# A nanobody interface with bacterial ribosomal protein bS16

The surface that the nanobody covered on bacterial small ribosomal subunit protein bS16 comprised a charged loop, a short strand leading into a helix, and a largely hydrophobic patch formed by the C-terminal helix and tail. All structures and outcomes described here were predicted by computation, and none was measured in the laboratory.

Target sequence: MIKIRLSRHGMKKKPFYQIIIANVRSSRNGKFIERVGFFNPFAKKNEEKIRISTKRIQYWLEKGAKKTNRIKNLLIQFKKISSNNIKI

Starting nanobody sequence: QVQLQESGGGLVQAGGSLRLSCAASEHISSFEALGWFRQAPGKEREFVAAIWVSFDSTYYADSVKGRFTISRDNAKRTQYLQMSSLKPEDTAVYYCAASNYISTRLGPRYFDYWGQGTQVTVSS

The two are predicted to dock like this:
Amino acid sequence: MIKIRLSRHGMKKKPFYQIIIANVRSSRNGKFIERVGFFNPFAKKNEEKIRISTKRIQYWLEKGAKKTNRIKNLLIQFKKISSNNIKI
Amino acid sequence: QVQLQESGGGLVQAGGSLRLSCAASEHISSFEALGWFRQAPGKEREFVAAIWVSFDSTYYADSVKGRFTISRDNAKRTQYLQMSSLKPEDTAVYYCAASNYISTRLGPRYFDYWGQGTQVTVSS
């Protein structure tokens, strides 16, 4: 089973997440099929909070990959930011 | 290797119109974001317009809203900037840009691929 999920990096109190495509059975060792973006919850005003490849996510969904709940919520958050004017 | 090539720049009178084109030179994988930036002498490169392809969303700098339109033709691997009601303040080198990602920000540092630029000069 292939999942689209967040992979935690960064410091204990300042996480940074990569958005990855991974096989559920192999994800234990940090192995993944493809990195398709990131989520930085502690992004400063001049930094990207979310960067994603929606085309690569859609490709894997069409191959039967499943989104985790965290990924579903992240995509909703991104769409809200996109609809409310993005800061330059 | 992704290469972008602008064309359509030139000299135009104030109030005039111009259409810029930007073609990709190779096997384009799908871009997520397409954009135009400009740089006047002595100034930093500034955002003009962008498309986020998967959302079909367009964004414009306040200084060009209502006068410029960004568009694309996937079959021709080309994006366009239609400029109308041109002002002398629009004089700049115009750059097309692209990225394999969309982002929560729209500055030049968030685009991965760049053309070499085309000069647009708007005379009084």

Residues were numbered sequentially along each chain, without an antibody numbering scheme. In each step, a script introduced one or more mutations into the template, meaning the best design up to that point.

## CDR2 and the target helices

The first step put glutamate in place of binder Phe55, whose ring rested against target Phe78 and Lys79. Predicted binding was much weaker, and the complex could not be modelled reliably. A carboxylate was probably a poor substitute for an aromatic ring on this surface, even with a lysine nearby.

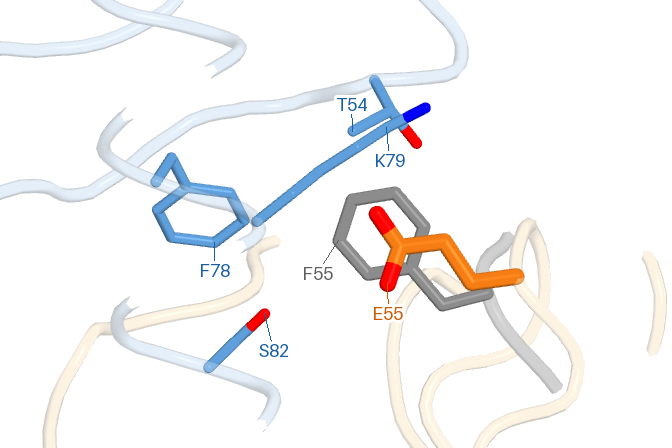
Glutamate (orange) in place of binder Phe55 (gray), with target Thr54, Phe78, Lys79 and Ser82 in blue. Here and below, any dashes link polar atoms that lie close in one sampled model; the description keeps to bonds found in a majority of the models.

Valine was next tried in place of binder Ser54, which formed a hydrogen bond with target Thr54. The mutation was predicted to impair binding. Valine still touched the threonine but had no hydroxyl, suggesting that nonpolar contact did not make up for the lost bond.

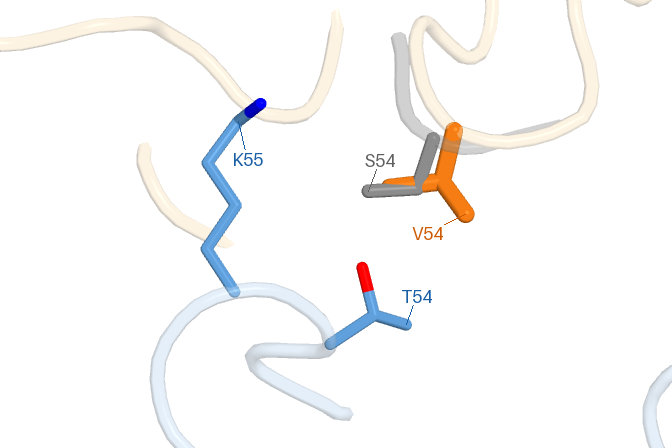
Valine in place of binder Ser54, beside target Thr54 and Lys55.

One step combined isoleucine in place of binder Trp52 with valine in place of Thr104 in CDR3. The tryptophan contacted target Phe78, Ser82 and Ile86; the threonine hydrogen-bonded to the backbone of target Lys49 and Ile50 and lay against Ile50, Phe78 and Ile81. The pair greatly underperformed the template in silico and gave no dependable bound structure. Valine resembles threonine in shape but lacks its hydroxyl, a plausible cost that could not be separated from the loss of the aromatic ring.

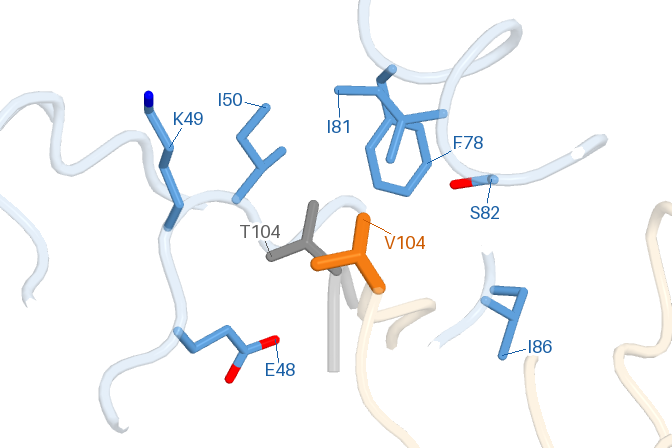
Valine in place of binder Thr104, with target residues including Lys49, Ile50, Phe78 and Ile81.

Phenylalanine in place of binder Trp52 then altered the same contact with target Phe78, Ser82 and Ile86. This variant was predicted to bind more tightly and became the template. The smaller ring kept Phe78 and Ile86 while giving up Ser82, and may have fitted the hydrophobic patch more easily.

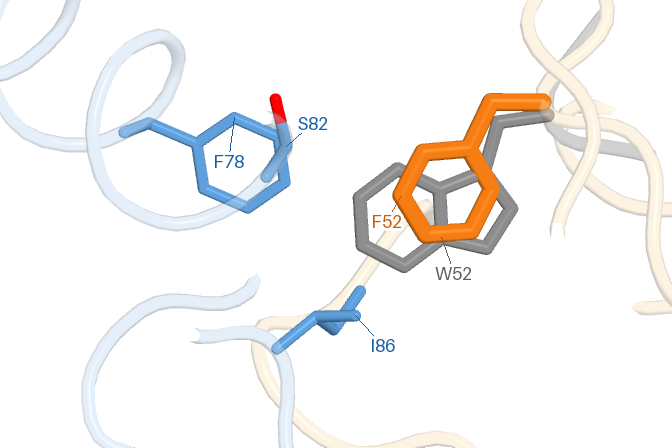
Phenylalanine in place of binder Trp52, facing target Phe78, Ser82 and Ile86.

## CDR3 and the target tail

Glycine was introduced in place of binder Arg105, which hydrogen-bonded to the backbone of target Lys45 and Ile88 and lay along Asn46, Glu47, Glu48 and Lys87. The mutation was predicted to be strongly deleterious, leaving the nanobody's placement uncertain. The long, cationic side chain had probably bridged the partly acidic loop and the tail, which glycine could not do.

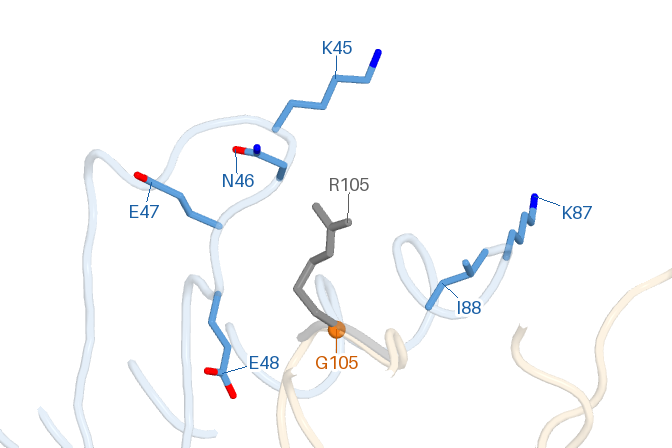
Glycine in place of binder Arg105, with target Lys45 through Glu48, Lys87 and Ile88.

The next step placed phenylalanine in place of binder Leu106, which touched target Ile86 and Ile88 and shared a backbone hydrogen bond with Lys87. Predicted binding was weaker. The ring retained Ile86, but binder residues 104 to 106 all lost their contacts with target Lys87. The added bulk may have displaced the tail, at a cost that a new bond from binder Arg109 to the backbone of target Asn46 did not offset.

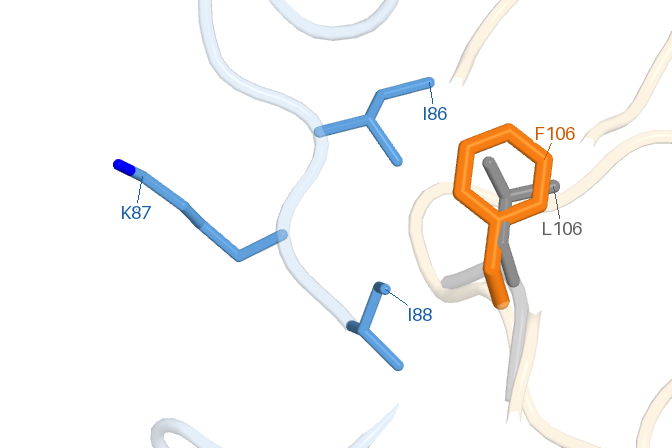
Phenylalanine in place of binder Leu106, alongside target Ile86, Lys87 and Ile88.

## CDR1 and CDR2 around target Thr54 and Lys55

Asparagine in place of binder Ser54 again changed a hydrogen-bonding partner of target Thr54. The mutation was predicted to be neutral and was not retained. Asparagine preserved the bond, which, taken with the valine result, suggested that hydrogen bonding mattered more here than exact size.

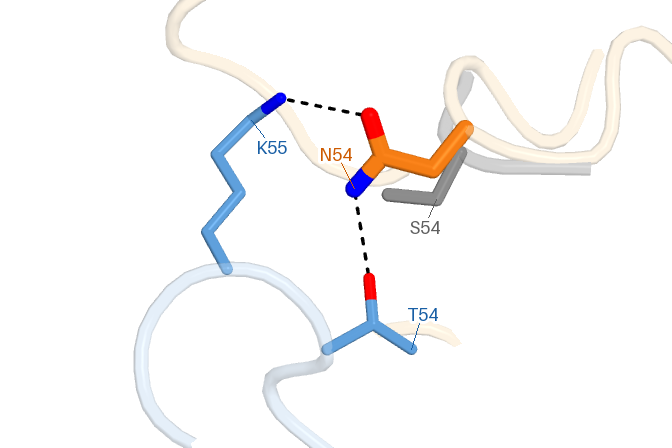
Asparagine in place of binder Ser54, near target Thr54 and Lys55.

Arginine in place of binder Ser29 was paired with threonine in place of binder Ser57. The backbone of Ser29 bonded to target Lys55, whereas Ser57 had no persistent partner. The variant outperformed the template in silico and replaced it. Arg29 only grazed Lys55 and Thr57 made no lasting contact, but the backbone of binder Phe31 now bonded to that lysine. These contacts did not clearly explain the gain, and neither mutation could be credited alone.

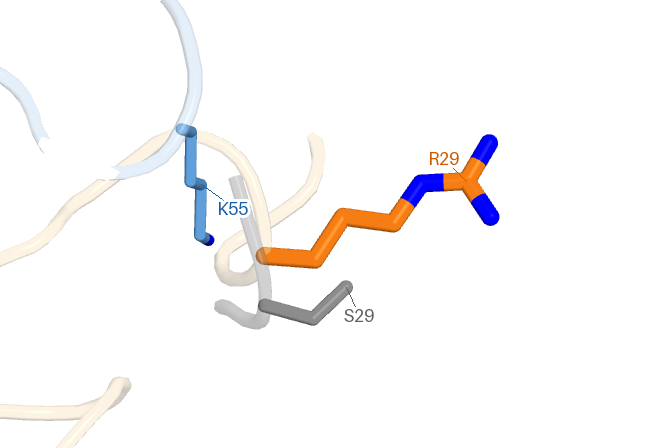
Arginine in place of binder Ser29, with target Lys55.

## CDR3 along the target strand

Arginine was tried in place of binder Ser103, which sat against target Glu48 and hydrogen-bonded to it. This was predicted to impair binding severely, and no trustworthy arrangement of the complex emerged. Although its charge complemented the glutamate, arginine was probably too large for a position so close to the strand.

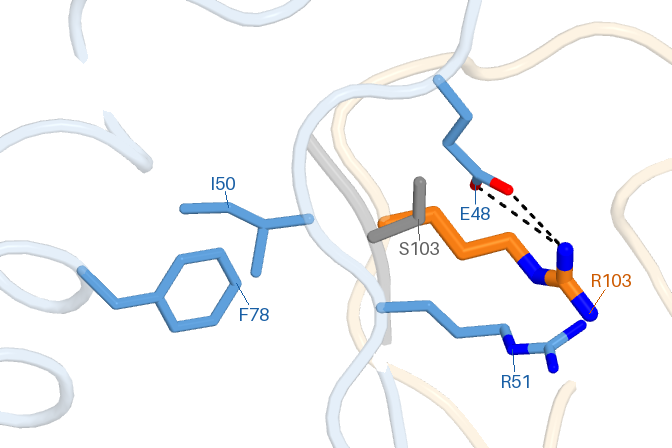
Arginine in place of binder Ser103, among target Glu48, Ile50, Arg51 and Phe78.

Another step put isoleucine in place of binder Tyr101 and leucine in place of binder Arg109. The tyrosine lay across target Arg51, Ile52 and Ser53, while the arginine only brushed Asn46. Predicted binding was far weaker, with no well-defined binding mode. Loss of the broad ring over the strand seemed the likelier cause, although the mutations were not tested separately.

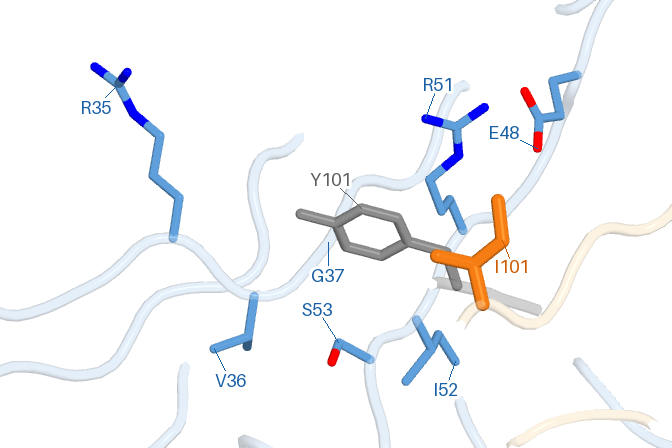
Isoleucine in place of binder Tyr101, with target residues including Arg51, Ile52 and Ser53.

Leucine in place of binder Tyr101 was then combined with methionine in place of binder Thr104. The tyrosine covered the strand as before, and the threonine, nestled against target Phe78 and Ile81, bonded to the backbone of Lys49, Ile50 and, in this template, Lys87. The combination was predicted to be highly deleterious, and its contacts could not be assigned with confidence. Either the missing ring or the exchange of a compact hydroxyl-bearing residue for a long nonpolar one could have been responsible.

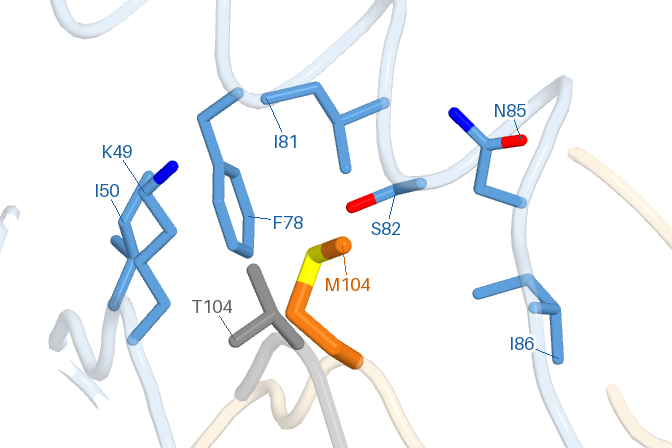
Methionine in place of binder Thr104, with target residues including Lys49, Ile50, Phe78 and Ile81.

Glycine in place of binder Ser103 came together with leucine in place of binder Arg109, altering the partner of target Glu48 and a marginal contact with Asn46. The variant was predicted to bind much more weakly. Gly103 made only glancing contacts, and Leu109 none that persisted. Binder Ser99 gained a bond to target Arg51 and binder Thr104 traded its bond to Lys49 for one to Glu48, while binder Phe52 left target Phe78. Without the serine hydroxyl the loop may have shifted, though a contribution from Leu109 could not be excluded.

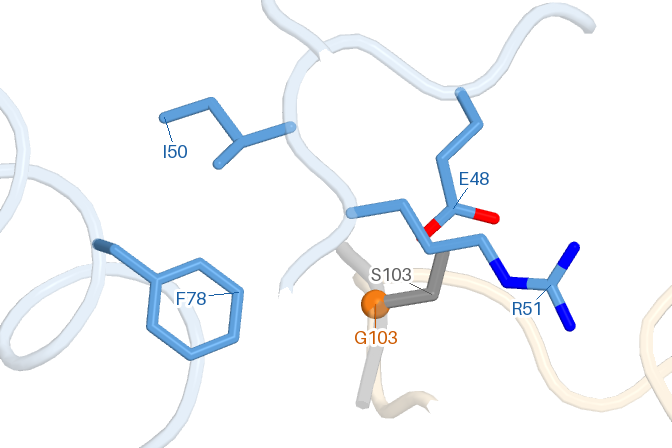
Glycine in place of binder Ser103, with target Glu48, Ile50, Arg51 and Phe78.

Tyrosine was introduced in place of binder Ile102, which paired with the backbone of target Ile52 and fitted among Ile52, Thr54 and Phe78. In silico, the variant underperformed by a wide margin. The backbone bond survived, but the ring lay against Phe78 alone, and binder Phe52 lost its own contact with that residue. The space was probably too tight for tyrosine.

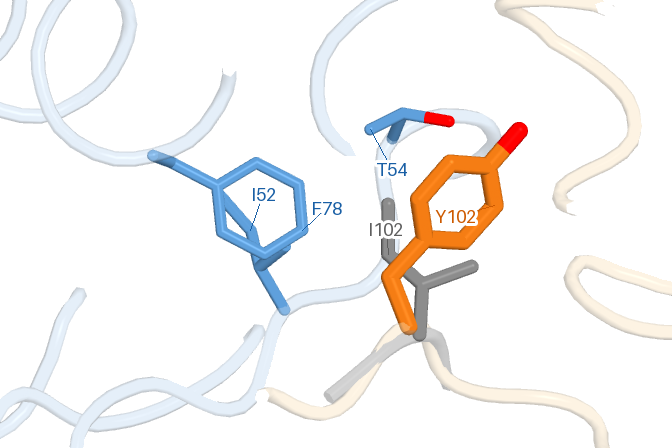
Tyrosine in place of binder Ile102, among target Ile52, Thr54 and Phe78.

## The flanks of the interface

One step joined histidine in place of binder Arg29 with glycine in place of binder Glu32. The arginine scarcely reached target Lys55, but the glutamate hydrogen-bonded to Ser53 and Thr54 and to the backbone of Thr54 and Lys55. Predicted binding was about the same, so the template was kept. His29 had no stable contact, Gly32 only skimmed Thr54, and binder Phe31 and Ser54 also lost their hydrogen bonds. The contacts did not explain why these losses were tolerated.

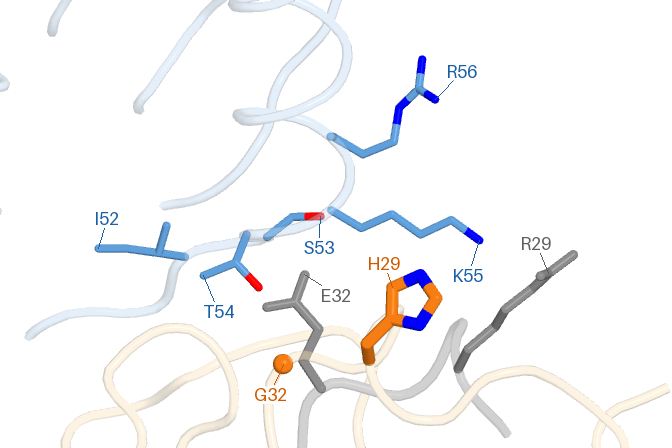
Glycine in place of binder Glu32 and histidine in place of binder Arg29, with target Ile52 through Arg56.

Isoleucine was tried in place of binder Leu106, the neighbor of target Ile86 and Ile88 and backbone partner of Lys87. The mutation was predicted to be neutral and was not carried forward. Like phenylalanine, isoleucine kept Ile86 and lost Ile88, but it preserved the bond to Lys87. Backbone pairing with the tail therefore appeared to be the more important interaction.

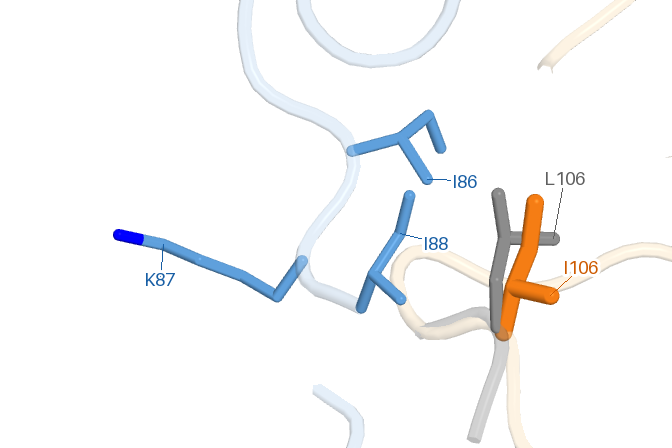
Isoleucine in place of binder Leu106, beside target Ile86, Lys87 and Ile88.

Tryptophan in place of binder Tyr59 was combined with glutamate in place of binder Asp112. The tyrosine touched target Ser82 and Ile86 and bonded to the Ser82 backbone; the aspartate made slight contact with target Arg51. Together the mutations were predicted to impair binding. Trp59 reproduced the tyrosine's contacts and Glu112 formed a salt bridge with Arg51, but binder Phe31 lost target Lys55 and binder Leu106 lost target Ile88. The cause remained unclear, since both losses were tolerated in other variants.

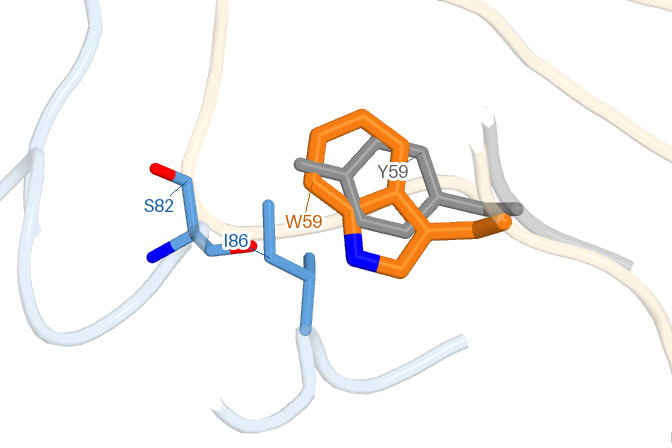
Tryptophan in place of binder Tyr59, with target Ser82 and Ile86.

Aspartate was then introduced in place of binder Glu32, which contacted and hydrogen-bonded to target Ser53, Thr54 and Lys55. The mutation was predicted to improve binding and entered the template. Asp32 kept these interactions except the bond to Ser53, which instead bonded to the backbone of binder Asn100. Binder Ser54 also settled against target Thr54, and binder Tyr59 switched its bond from the backbone to the side chain of target Ser82. Carboxylates suit the exposed backbone amides at the start of a helix, and the shorter side chain may have allowed a closer fit.

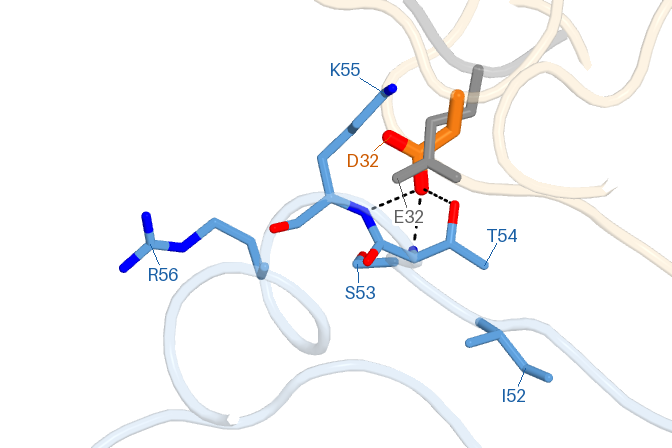
Aspartate in place of binder Glu32, with target Ile52 through Arg56.

## The interface as a whole

The best design overall carried arginine in place of Ser29, aspartate in place of Glu32, phenylalanine in place of Trp52 and threonine in place of Ser57. It was predicted to bind far more tightly than the starting nanobody, and its interface was modelled with confidence.

Final nanobody sequence: QVQLQESGGGLVQAGGSLRLSCAASEHIRSFDALGWFRQAPGKEREFVAAIFVSFDTTYYADSVKGRFTISRDNAKRTQYLQMSSLKPEDTAVYYCAASNYISTRLGPRYFDYWGQGTQVTVSS

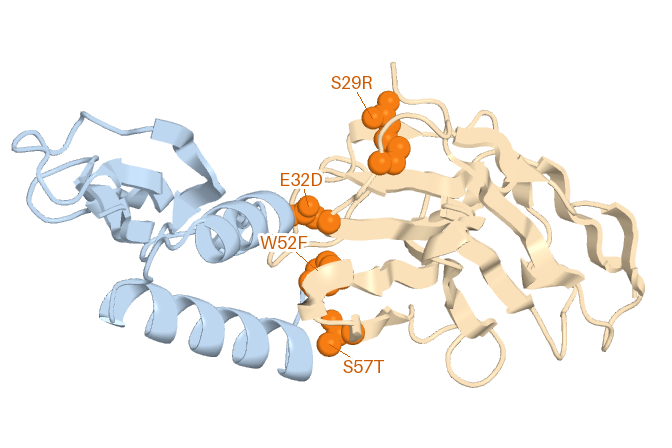
The final complex, with the target in pale blue, the binder in pale orange and side chains that differ from the start as orange spheres.

The predictions favored a binder whose CDR3 paired backbone to backbone with target Ile50, Ile52 and Lys87. On the binder, this meant a compact hydrophobic residue at 102, a small hydrogen-bonding one at 103, arginine at 105, and leucine or isoleucine at 106. Tyr101 and Thr104 also appeared worth keeping, although they were changed only in paired mutations. Around this core, the models preferred phenylalanine at binder positions 52 and 55 against target Phe78, a polar residue at 54, and aspartate at 32, where glycine was nevertheless tolerated alongside His29.

The predictions argued against bulkier side chains at binder positions 102, 103 and 106, a negative charge at 55, valine at 54, and removal of the Arg105 side chain. They favored a close fit and preserved backbone hydrogen bonds over simply matching the target's charges.